# Engineering an antibody Fv against a PilZ domain-containing protein

The starting design is an antibody Fv modelled against the strands and adjoining loops of a PilZ domain-containing protein from Methylobacterium.

Target: MQEERRIEPRTDTLKTGRLLIPGKREMFFCLTHNLSARGAKIEVEDPMRVPDEFDLVATEGAAMLRCRVLWRIGTKIGVVFI

Starting design: VH: EVQLQQSGPELVKPGASVKMSCKASGYTFTIRLMHWVKQKPGQGLEWIGYIITEDGDTKYNEKFKGKATLTSDKSSSTAYMELSSLTSEDSAVYYCARGLVLSYWGQGTLVTVSA VL: DIVMTQSPATLSVTPGDRVSLSCRASQSIYNSVHWYRQKSHESPRLLIKYASSLQSGIPSRFSGSGSGSDFTLSINSVEPEDVGVYYCQNMSLLLATFGSGTKLEIK

Here is the predicted structure of the unmutated complex.
Amino acid sequence: MQEERRIEPRTDTLKTGRLLIPGKREMFFCLTHNLSARGAKIEVEDPMRVPDEFDLVATEGAAMLRCRVLWRIGTKIGVVFI
Amino acid sequence: EVQLQQSGPELVKPGASVKMSCKASGYTFTIRLMHWVKQKPGQGLEWIGYIITEDGDTKYNEKFKGKATLTSDKSSSTAYMELSSLTSEDSAVYYCARGLVLSYWGQGTLVTVSA
Amino acid sequence: DIVMTQSPATLSVTPGDRVSLSCRASQSIYNSVHWYRQKSHESPRLLIKYASSLQSGIPSRFSGSGSGSDFTLSINSVEPEDVGVYYCQNMSLLLATFGSGTKLEIK
């Protein structure tokens, strides 16, 4: 994995990521922001296809994190890492 | 609905540079990536790169590094692409497209490089 | 790195035919394949995203299937307006790679 300069995730920057649906070979791209040790806010194009729990690679090259949805508003989803 | 309006056609000489624009309008709550795609006459599609219009972060197809420079102006919802050191190989239609996948496309900007 | 191979290069059909267009990836890519149609003198238009999800506003005669490395775009009953070039595209870490296209013609 090599993209532009590796940048530490920050709470106010947008980074590309992907989410993976447990039990399926399905992935969707997303934008992440407000990334912290405990959770994140993500944006997706089709929020109704995102289950209440899923795996997230929050930025390019990041480790996979299991997420639980806390809230959904429009195309934005708030999650906690579990 | 998202609409993308691209700047008009350009006739330019070899060695020059050209800068084109892509202005987004319409309702969207999400996905602020603007992609750029090249299509030479009678040929297929070639991805150039994207820019995240809010903070200017970019990703380029390695083939286009040094050729294309992507910038944006979030206050006007406009993305720009500059092509430098033009040759006849740069003659093509250039599309902008928006979304995490290339969901919405502009009408294209024709660039013709001619002596 | 990932090569998308489309076949056939050209497909000539009669309106009403059921057709299938093939796209094969050089390695397994989950469902990260998207399909576009480009009519003559027009911009490409997204038809199917993530292998099987129909884009809003696209007629239901279009469908997509496959996972891993073998993907298919199907048109249930071809209409004259479906003439054009169809591209499959992989997105890997948002790095896009297009296939060479399949030209669909009405005979």
């Amino acid at each position: 994995m090599q993209e532009e300069r590796r940048i530490e995730p920050r709470t106010d920057t947008l980074k590309t990521g992907r989410l993976l649906i447990p039990g399926k070979r399905e992935m969707f791209f997303c934008l992440t922001h407000n990334l912290s040790a405990r959770g994140a806010k993500i944006e997706v194009e089709d929020p109704m296809r995102v289950p209440d729990e899923f795996d997230l690679v929050a930025t390019e090259g990041a480790a996979m994190l299991r997420c639980r949805v806390l809230w959904r508003i429009g195309t934005k989803i708030g999650v906690v890492f579990i | 609905e998202v609409q993308l309006q691209q700047s008009g056609p350009e006739l330019v000489k070899p060695g020059a540079s050209v800068k084109m624009s892509c202005k987004a309008s319409g309702y969207t709550f999400t996905i602020r990536l603007m992609h750029w795609v090249k299509q030479k006459p009678g040929q297929g599609l070639e991805w150039i790169g994207y820019i995240i219009t809010e903070d200017g972060d970019t990703k380029y197809n390695e083939k286009f590094k040094g050729k294309a420079t992507l910038t944006s102006d979030k206050s006007s919802s406009t993305a720009y692409m500059e092509l430098s050191s033009l040759t006849s190989e740069d003659s093509a239609v250039y599309y902008c497209a928006r979304g995490l996948v290339l969901s919405y496309w502009g009408q294209g900007t024709l660039v013709t490089v001619s002596a | 790195d990932i090569v998308m191979t489309q076949s056939p290069a050209t497909l000539s059909v009669t309106p009403g035919d059921r057709v299938s267009l093939s796209c094969r990836a050089s390695q397994s890519i989950y469902n990260s394949v998207h399909w576009y149609r480009q009519k003559s003198h027009e911009s490409p238009r997204l038809l199917i995203k993530y292998a099987s999800s129909l884009q809003s506003g696209i007629p239901s005669r279009f469908s997509g299937s496959g996972s891993g490395s073998d993907f298919t775009l199907s048109i249930n009953s071809v209409e004259p307006e479906d003439v054009g070039v169809y591209y499959c595209q992989n997105m890997s870490l948002l790095l896009a790679t297009f296939g060479s296209g399949t030209k669909l013609e009405i005979k």

All structures and changes in binding here come from computation, not experiment. Numbering is sequential along each chain. Binder residues are marked VH or VL; unmarked residues belong to the target.

VH Leu100 and VL Tyr50, VL Met91 and VL Leu94 gather around the target's Phe29, while VH Leu33 rests on Thr16 and Leu31. VL Asn31 and VL Tyr50 hydrogen-bond to the target's backbone, and salt bridges flank these contacts. Each variant is made from, and compared with, the working design, the best so far.

1. VH p.Asp55Asn and VL p.Leu93Pro replace two marginal contacts, the first with Thr13 and Leu14, the second with Arg18, Phe29 and Glu60. The variant ranks better and becomes the working design. VH Asn55 hydrogen-bonds to the backbone of Thr11 and Leu14, VH Ser103 bonds to Glu45, and the proline stays peripheral. The new bonds may help, though neither replacement is tested alone.

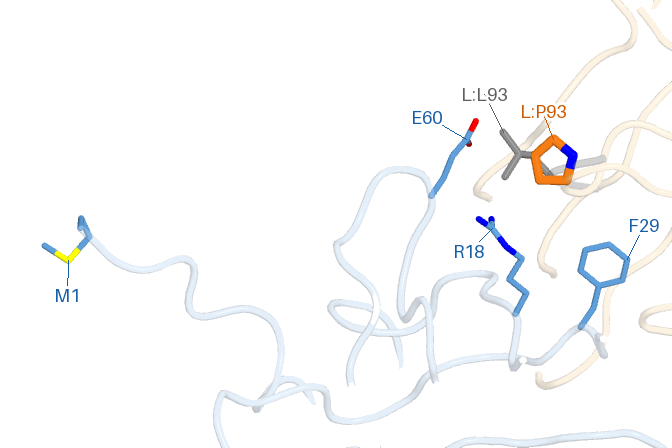
VL p.Leu93Pro beside Arg18, Phe29 and Glu60, with the old side chain gray, the new one orange and target residues blue. Dashes in these pictures mark polar contacts in a single prediction; only those that persist from model to model count as bonds in the text.

2. VH p.Arg32Lys alters the salt-bridge partner of Glu43, VH p.Gly99Asp and VH p.Val101Gly alter residues grazing Glu45, and VL p.Leu94Phe enlarges one lying on Thr16 and Phe29. Predicted binding is essentially unchanged. The salt bridge disappears and the aspartate nears the like-charged Glu45, perhaps offsetting a new backbone bond from VH Gly101 and phenylalanine packing against Thr59 and Glu60.

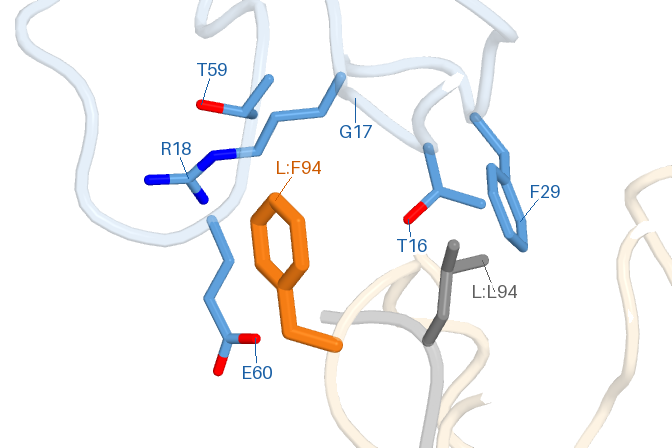
VL p.Leu94Phe with Thr16, Phe29, Thr59 and Glu60.

3. VH p.Arg32Ser shortens the side chain paired with Glu43, and VH p.Val101Arg lengthens one that skims Glu45. A large loss is predicted. The Fv can no longer be placed reliably, so no contacts are available to explain it.

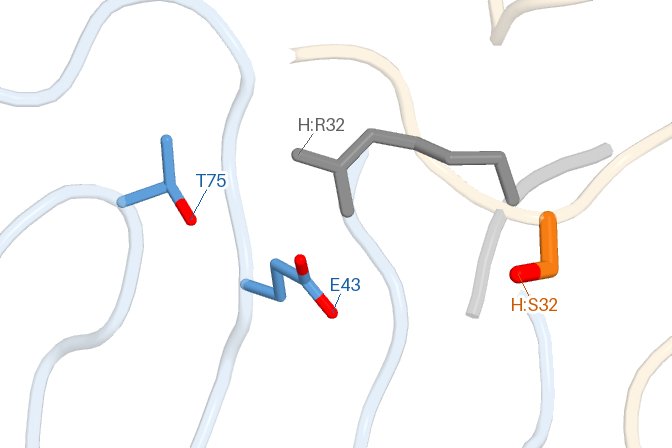
VH p.Arg32Ser near Glu43 and Thr75.

4. VL p.Tyr30Phe removes the hydroxyl from a ring resting on Leu20, Arg25 and Met27, while VL p.Pro93Ala replaces the proline near Phe29. The ranking holds about level. Phenylalanine keeps the same packing and alanine stays marginal, suggesting that the hydroxyl is dispensable.

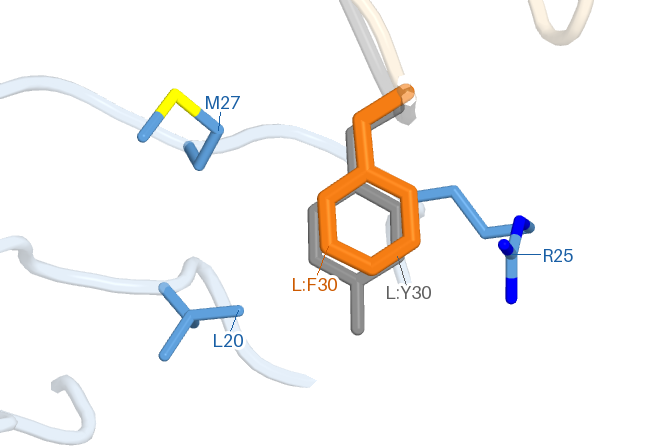
VL p.Tyr30Phe against Leu20, Arg25 and Met27.

5. VH p.Leu33Ser and VL p.Tyr50Ala trim side chains covering, respectively, Thr16 and Leu31, and Met27 through Phe29. VH p.Asn55Ser changes the partner of Thr11 and Leu14, and VH p.Gly99Arg adds bulk near Glu45. The variant ranks far worse, with no dependable binding geometry. Loss of central packing is a plausible cause.

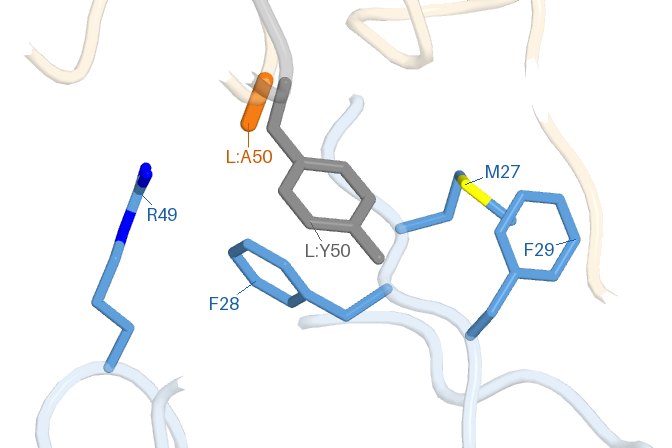
VL p.Tyr50Ala, overlaid on the working design's pose, with Met27, Phe28 and Phe29.

6. VH p.Asn55Asp and VL p.Pro93Leu restore the original residues near Leu14 and Phe29, while VL p.Met91Leu and VL p.Leu94Ser change two that press on Phe29. Predicted stability hardly moves. Both new leucines meet Phe29, serine hydrogen-bonds to Glu60, and aspartate retains the bond to Leu14. VL Leu93 may supply the packing its neighbour gives up.

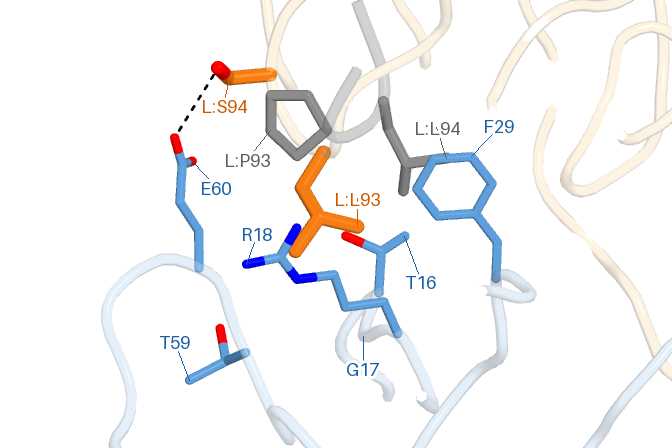
VL p.Pro93Leu and VL p.Leu94Ser with Thr16, Phe29 and Glu60.

7. VH p.Ile31Asn changes a residue loosely adjoining Leu31, Glu43 and Lys76; VL p.Asn31Tyr changes one that contacts Glu26 and bonds to the Met27 backbone. The pair is predicted to weaken binding greatly, and the complex is poorly defined. A bulky ring probably cannot reproduce the short amide's hydrogen bond, although the VH replacement may contribute.

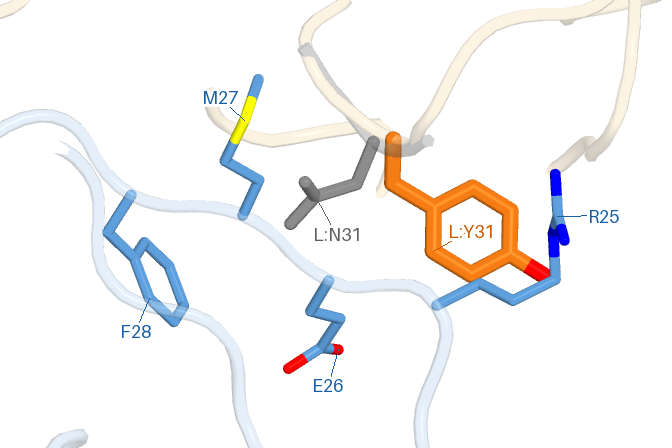
VL p.Asn31Tyr beside Glu26 and Met27.

8. VH p.Arg32Asn replaces the partner of Glu43, and VH p.Leu100Arg the leucine on Phe29, Cys30 and Glu45. VL p.Tyr30Trp and VL p.Asn31Gly change neighbours that hold Met27. The predicted loss is large, and no credible arrangement emerges. Putting charge into a hydrophobic contact and removing a backbone-binding amide could both be costly.

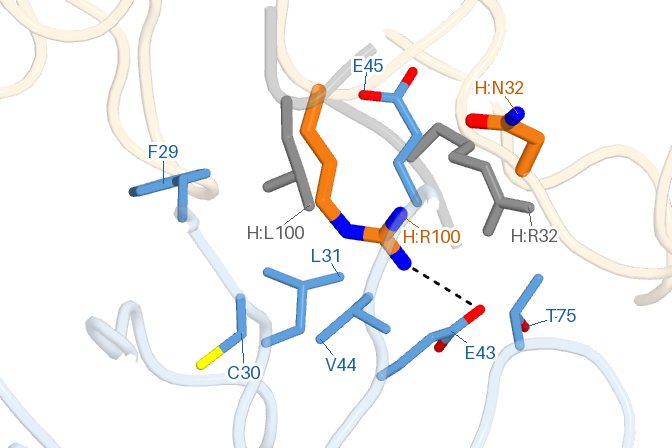
VH p.Leu100Arg and VH p.Arg32Asn with Phe29, Cys30, Glu43 and Glu45.

9. VL p.Tyr30Val removes the ring on Leu20, Arg25 and Met27, while VL p.Ser32Tyr adds one where serine brushes Met27 and Phe29. This is predicted to destabilize the complex severely. The new tyrosine packs against both residues, but valine retains only Arg25, VL Ser28 loses its bond to Arg25, and VH Leu33 leaves Thr16. The relocated ring is apparently no substitute.

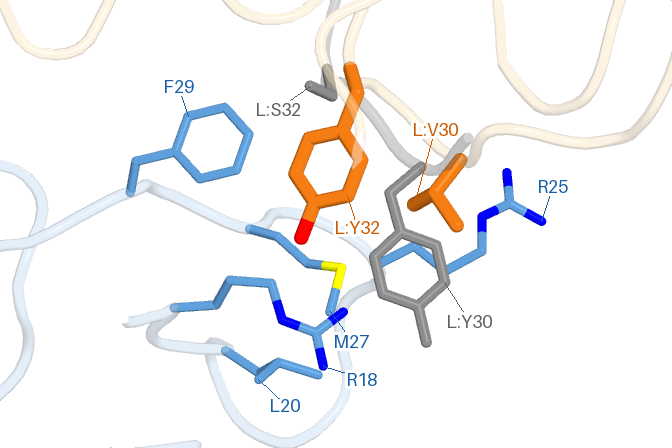
VL p.Tyr30Val and VL p.Ser32Tyr with Leu20, Arg25, Met27 and Phe29.

10. VH p.Leu100Tyr and VL p.Tyr50Ile reshape two contacts with Phe29. They accompany VH p.Glu54Ser, at a residue lying on Leu14, and VL p.Lys49His, at one just reaching Asp46. The ranking falls steeply, and the Fv's placement is uncertain. Aromatic and aliphatic shapes may not be interchangeable at those two Phe29 contacts.

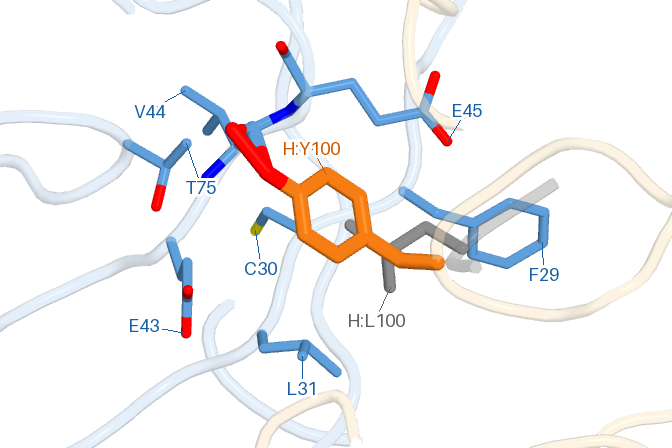
VH p.Leu100Tyr among Phe29, Cys30, Leu31 and Glu45.

11. VL p.Pro93Leu replaces the peripheral proline, and VL p.Leu94Asp the leucine on Thr16 and Phe29. Neither gain nor loss is evident in the prediction. VL Leu93 takes over that packing, which may compensate for aspartate sitting near the acidic Glu60.

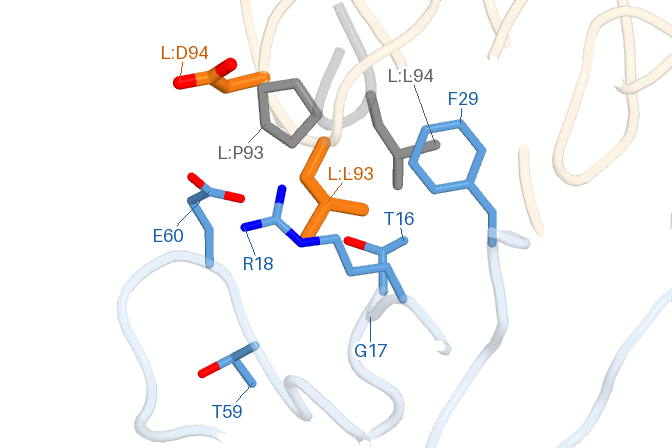
VL p.Pro93Leu and VL p.Leu94Asp with Thr16, Arg18, Phe29 and Glu60.

12. VH p.Arg32Tyr and VH p.Ser103Gly remove a salt bridge to Glu43 and a hydrogen bond to Glu45. The variant ranks worse. Tyrosine leans on Glu45, while glycine makes no lasting contact. Variant 2 loses both polar links without penalty, so the ring's bulk or glycine's flexibility may matter more.

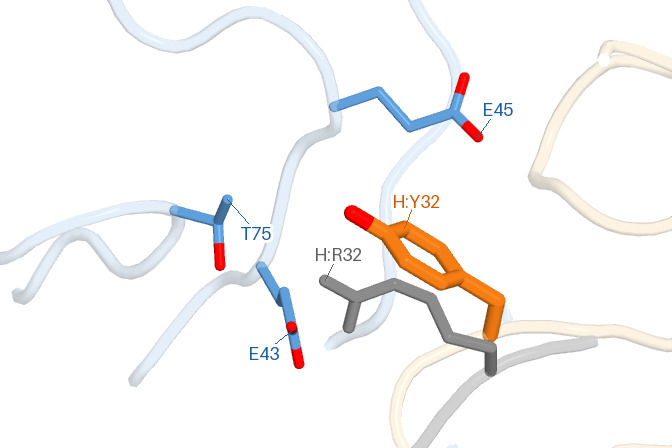
VH p.Arg32Tyr near Glu43 and Glu45.

13. VH p.Arg32His and VL p.Ser53Thr change the partners of Glu43 and Arg49, while VL p.Met91Leu and VL p.Leu94Asp change contacts with Phe29. Predicted binding stays about the same. Threonine keeps the Arg49 bond, aspartate pairs with Arg18, and VH Leu33 and VH Tyr50 join VL Leu91 on Phe29. Lost links to Glu43, from VH Leu100 to Glu45 and from VL Ser28 to Arg25 may cancel these additions.

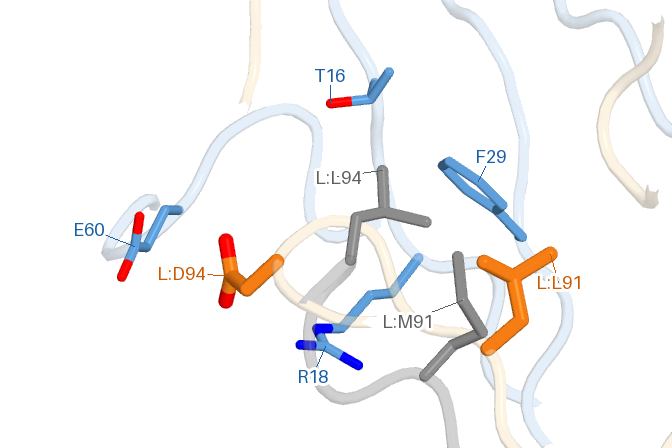
VL p.Leu94Asp and VL p.Met91Leu with Arg18, Phe29 and Glu60.

14. VH p.Lys59His replaces the salt-bridge partner of Glu60, and VL p.Asn31Leu the amide bonded to Met27. VL p.Lys49Asn and VL p.Pro93Met alter faint contacts with Asp46 and around Phe29. Binding is predicted to weaken sharply, with no trustworthy pose. Leucine's side chain cannot hydrogen-bond and histidine is mostly neutral, so lost polar contacts are a possible cause.

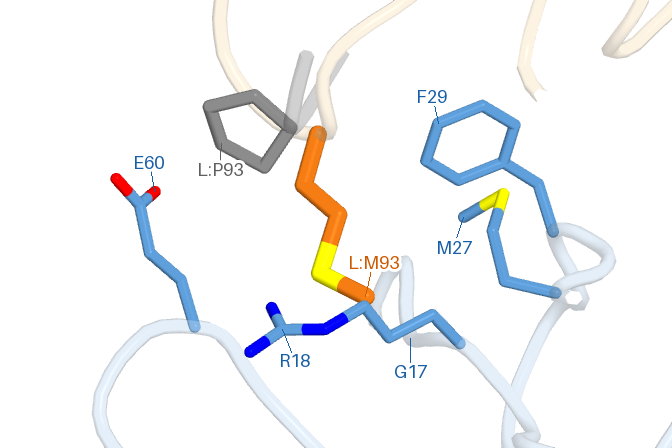
VL p.Pro93Met, overlaid on the working design's pose, with Arg18, Phe29 and Glu60.

15. VH p.Leu33Ala shortens the side chain on Thr16 and Leu31, and VL p.Ser53Asp puts a charge in place of the hydroxyl bonded to Arg49. The result is a large predicted loss and an unresolved interface. Aspartate could in principle pair with arginine, so suspicion falls on the missing leucine, also removed in variant 5.

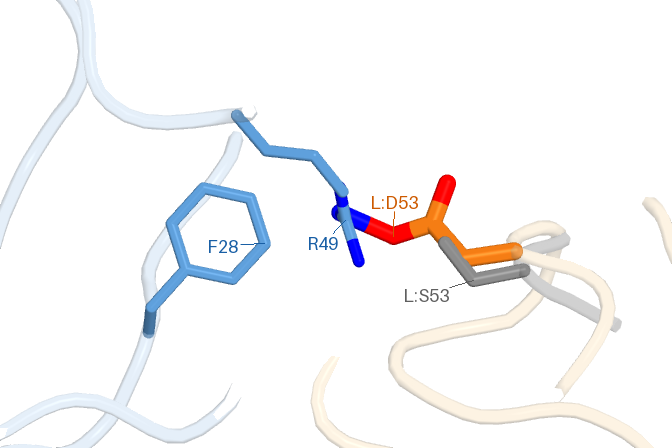
VL p.Ser53Asp beside Phe28 and Arg49.

16. VH p.Arg32His again replaces the partner of Glu43, and VL p.Met91Leu and VL p.Leu94Asp the contacts with Phe29, now with VL p.Ala96Ser at a position lacking steady contact. The combination is predicted to strengthen binding and becomes the working design. Aspartate pairs with Arg18, though still near Glu60, and VH Leu33 and VH Tyr50 reach Phe29, perhaps outweighing lost salt bridges to Glu43 and Lys15. Only VL Ser53 and VL Ser96 distinguish this from variant 13. The latter stays off the target, and the contacts do not clearly explain the difference.

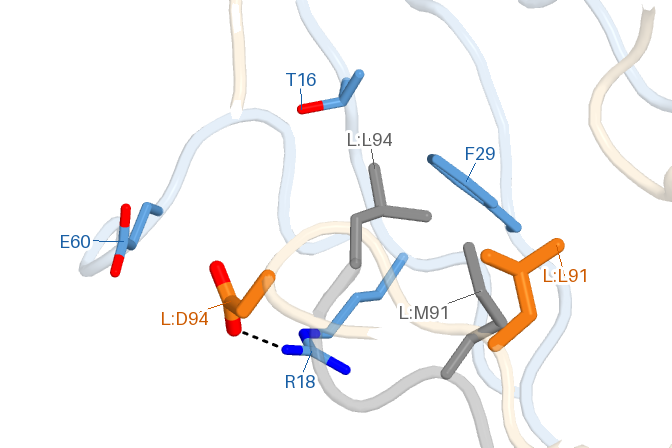
VL p.Leu94Asp and VL p.Met91Leu among Thr16, Arg18, Phe29 and Glu60.

17. VH p.Leu100His replaces a leucine now nestled among Phe29, Cys30, Leu31, Glu43 and Val44; VL p.Pro93Val replaces a proline now against Gly17, Arg18 and Phe29. The variant ranks far worse. Histidine keeps the leucine's neighbours and valine shifts toward Thr16, but salt bridges from VL Asp94 to Arg18 and VL Lys49 to Glu45 vanish. Those losses, or a polar ring in largely hydrophobic surroundings, may be responsible.

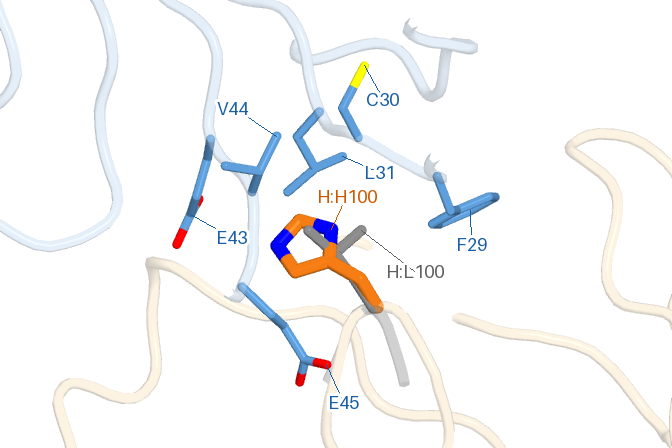
VH p.Leu100His with Phe29, Cys30, Leu31 and Val44.

Variant 16 is the best design overall. It carries VH p.Arg32His, VH p.Asp55Asn, VL p.Met91Leu, VL p.Leu93Pro, VL p.Leu94Asp and VL p.Ala96Ser. It ranks far better than the start, and its interface is predicted with moderate confidence.

Final design: VH: EVQLQQSGPELVKPGASVKMSCKASGYTFTIHLMHWVKQKPGQGLEWIGYIITENGDTKYNEKFKGKATLTSDKSSSTAYMELSSLTSEDSAVYYCARGLVLSYWGQGTLVTVSA VL: DIVMTQSPATLSVTPGDRVSLSCRASQSIYNSVHWYRQKSHESPRLLIKYASSLQSGIPSRFSGSGSGSDFTLSINSVEPEDVGVYYCQNLSPDLSTFGSGTKLEIK

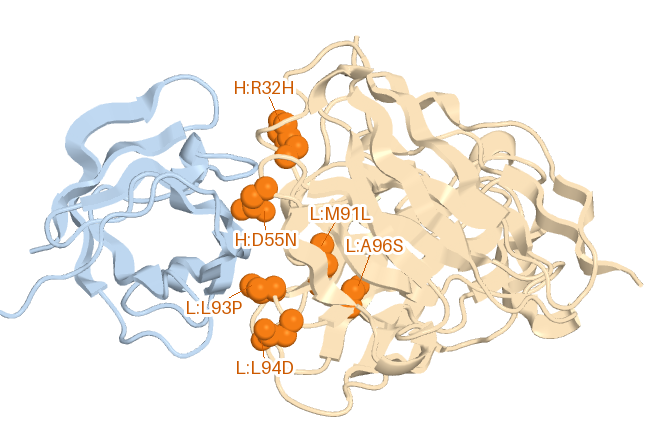
The final complex, with the target pale blue, the binder pale orange and side chains that differ from the start as orange spheres.

Against this target, the predictions favor hydrophobic cover over Phe29, Leu31 and Thr16: aliphatic side chains at VH Leu33, VH Leu100 and VL Leu91, and aromatic ones at VH Tyr50 and VL Tyr50. They also favor tyrosine or phenylalanine at VL position 30, beside Met27, and short amides that reach the target's backbone at VL Asn31 and, less decisively, VH Asn55. At the rim, the favored design pairs VH Lys59 with Glu60, VL Lys49 with Glu45, VL Asp94 with Arg18 and VL Ser53 with Arg49, while VH position 32 and VL positions 93 and 94 accept several side chains.

Because replacements come in groups, individual effects remain inferences. Even so, the predictions argue against shrinking VH Leu33, putting a charged or aromatic residue in place of VH Leu100, replacing VL Asn31, or removing the rings of VL Tyr30 and VL Tyr50.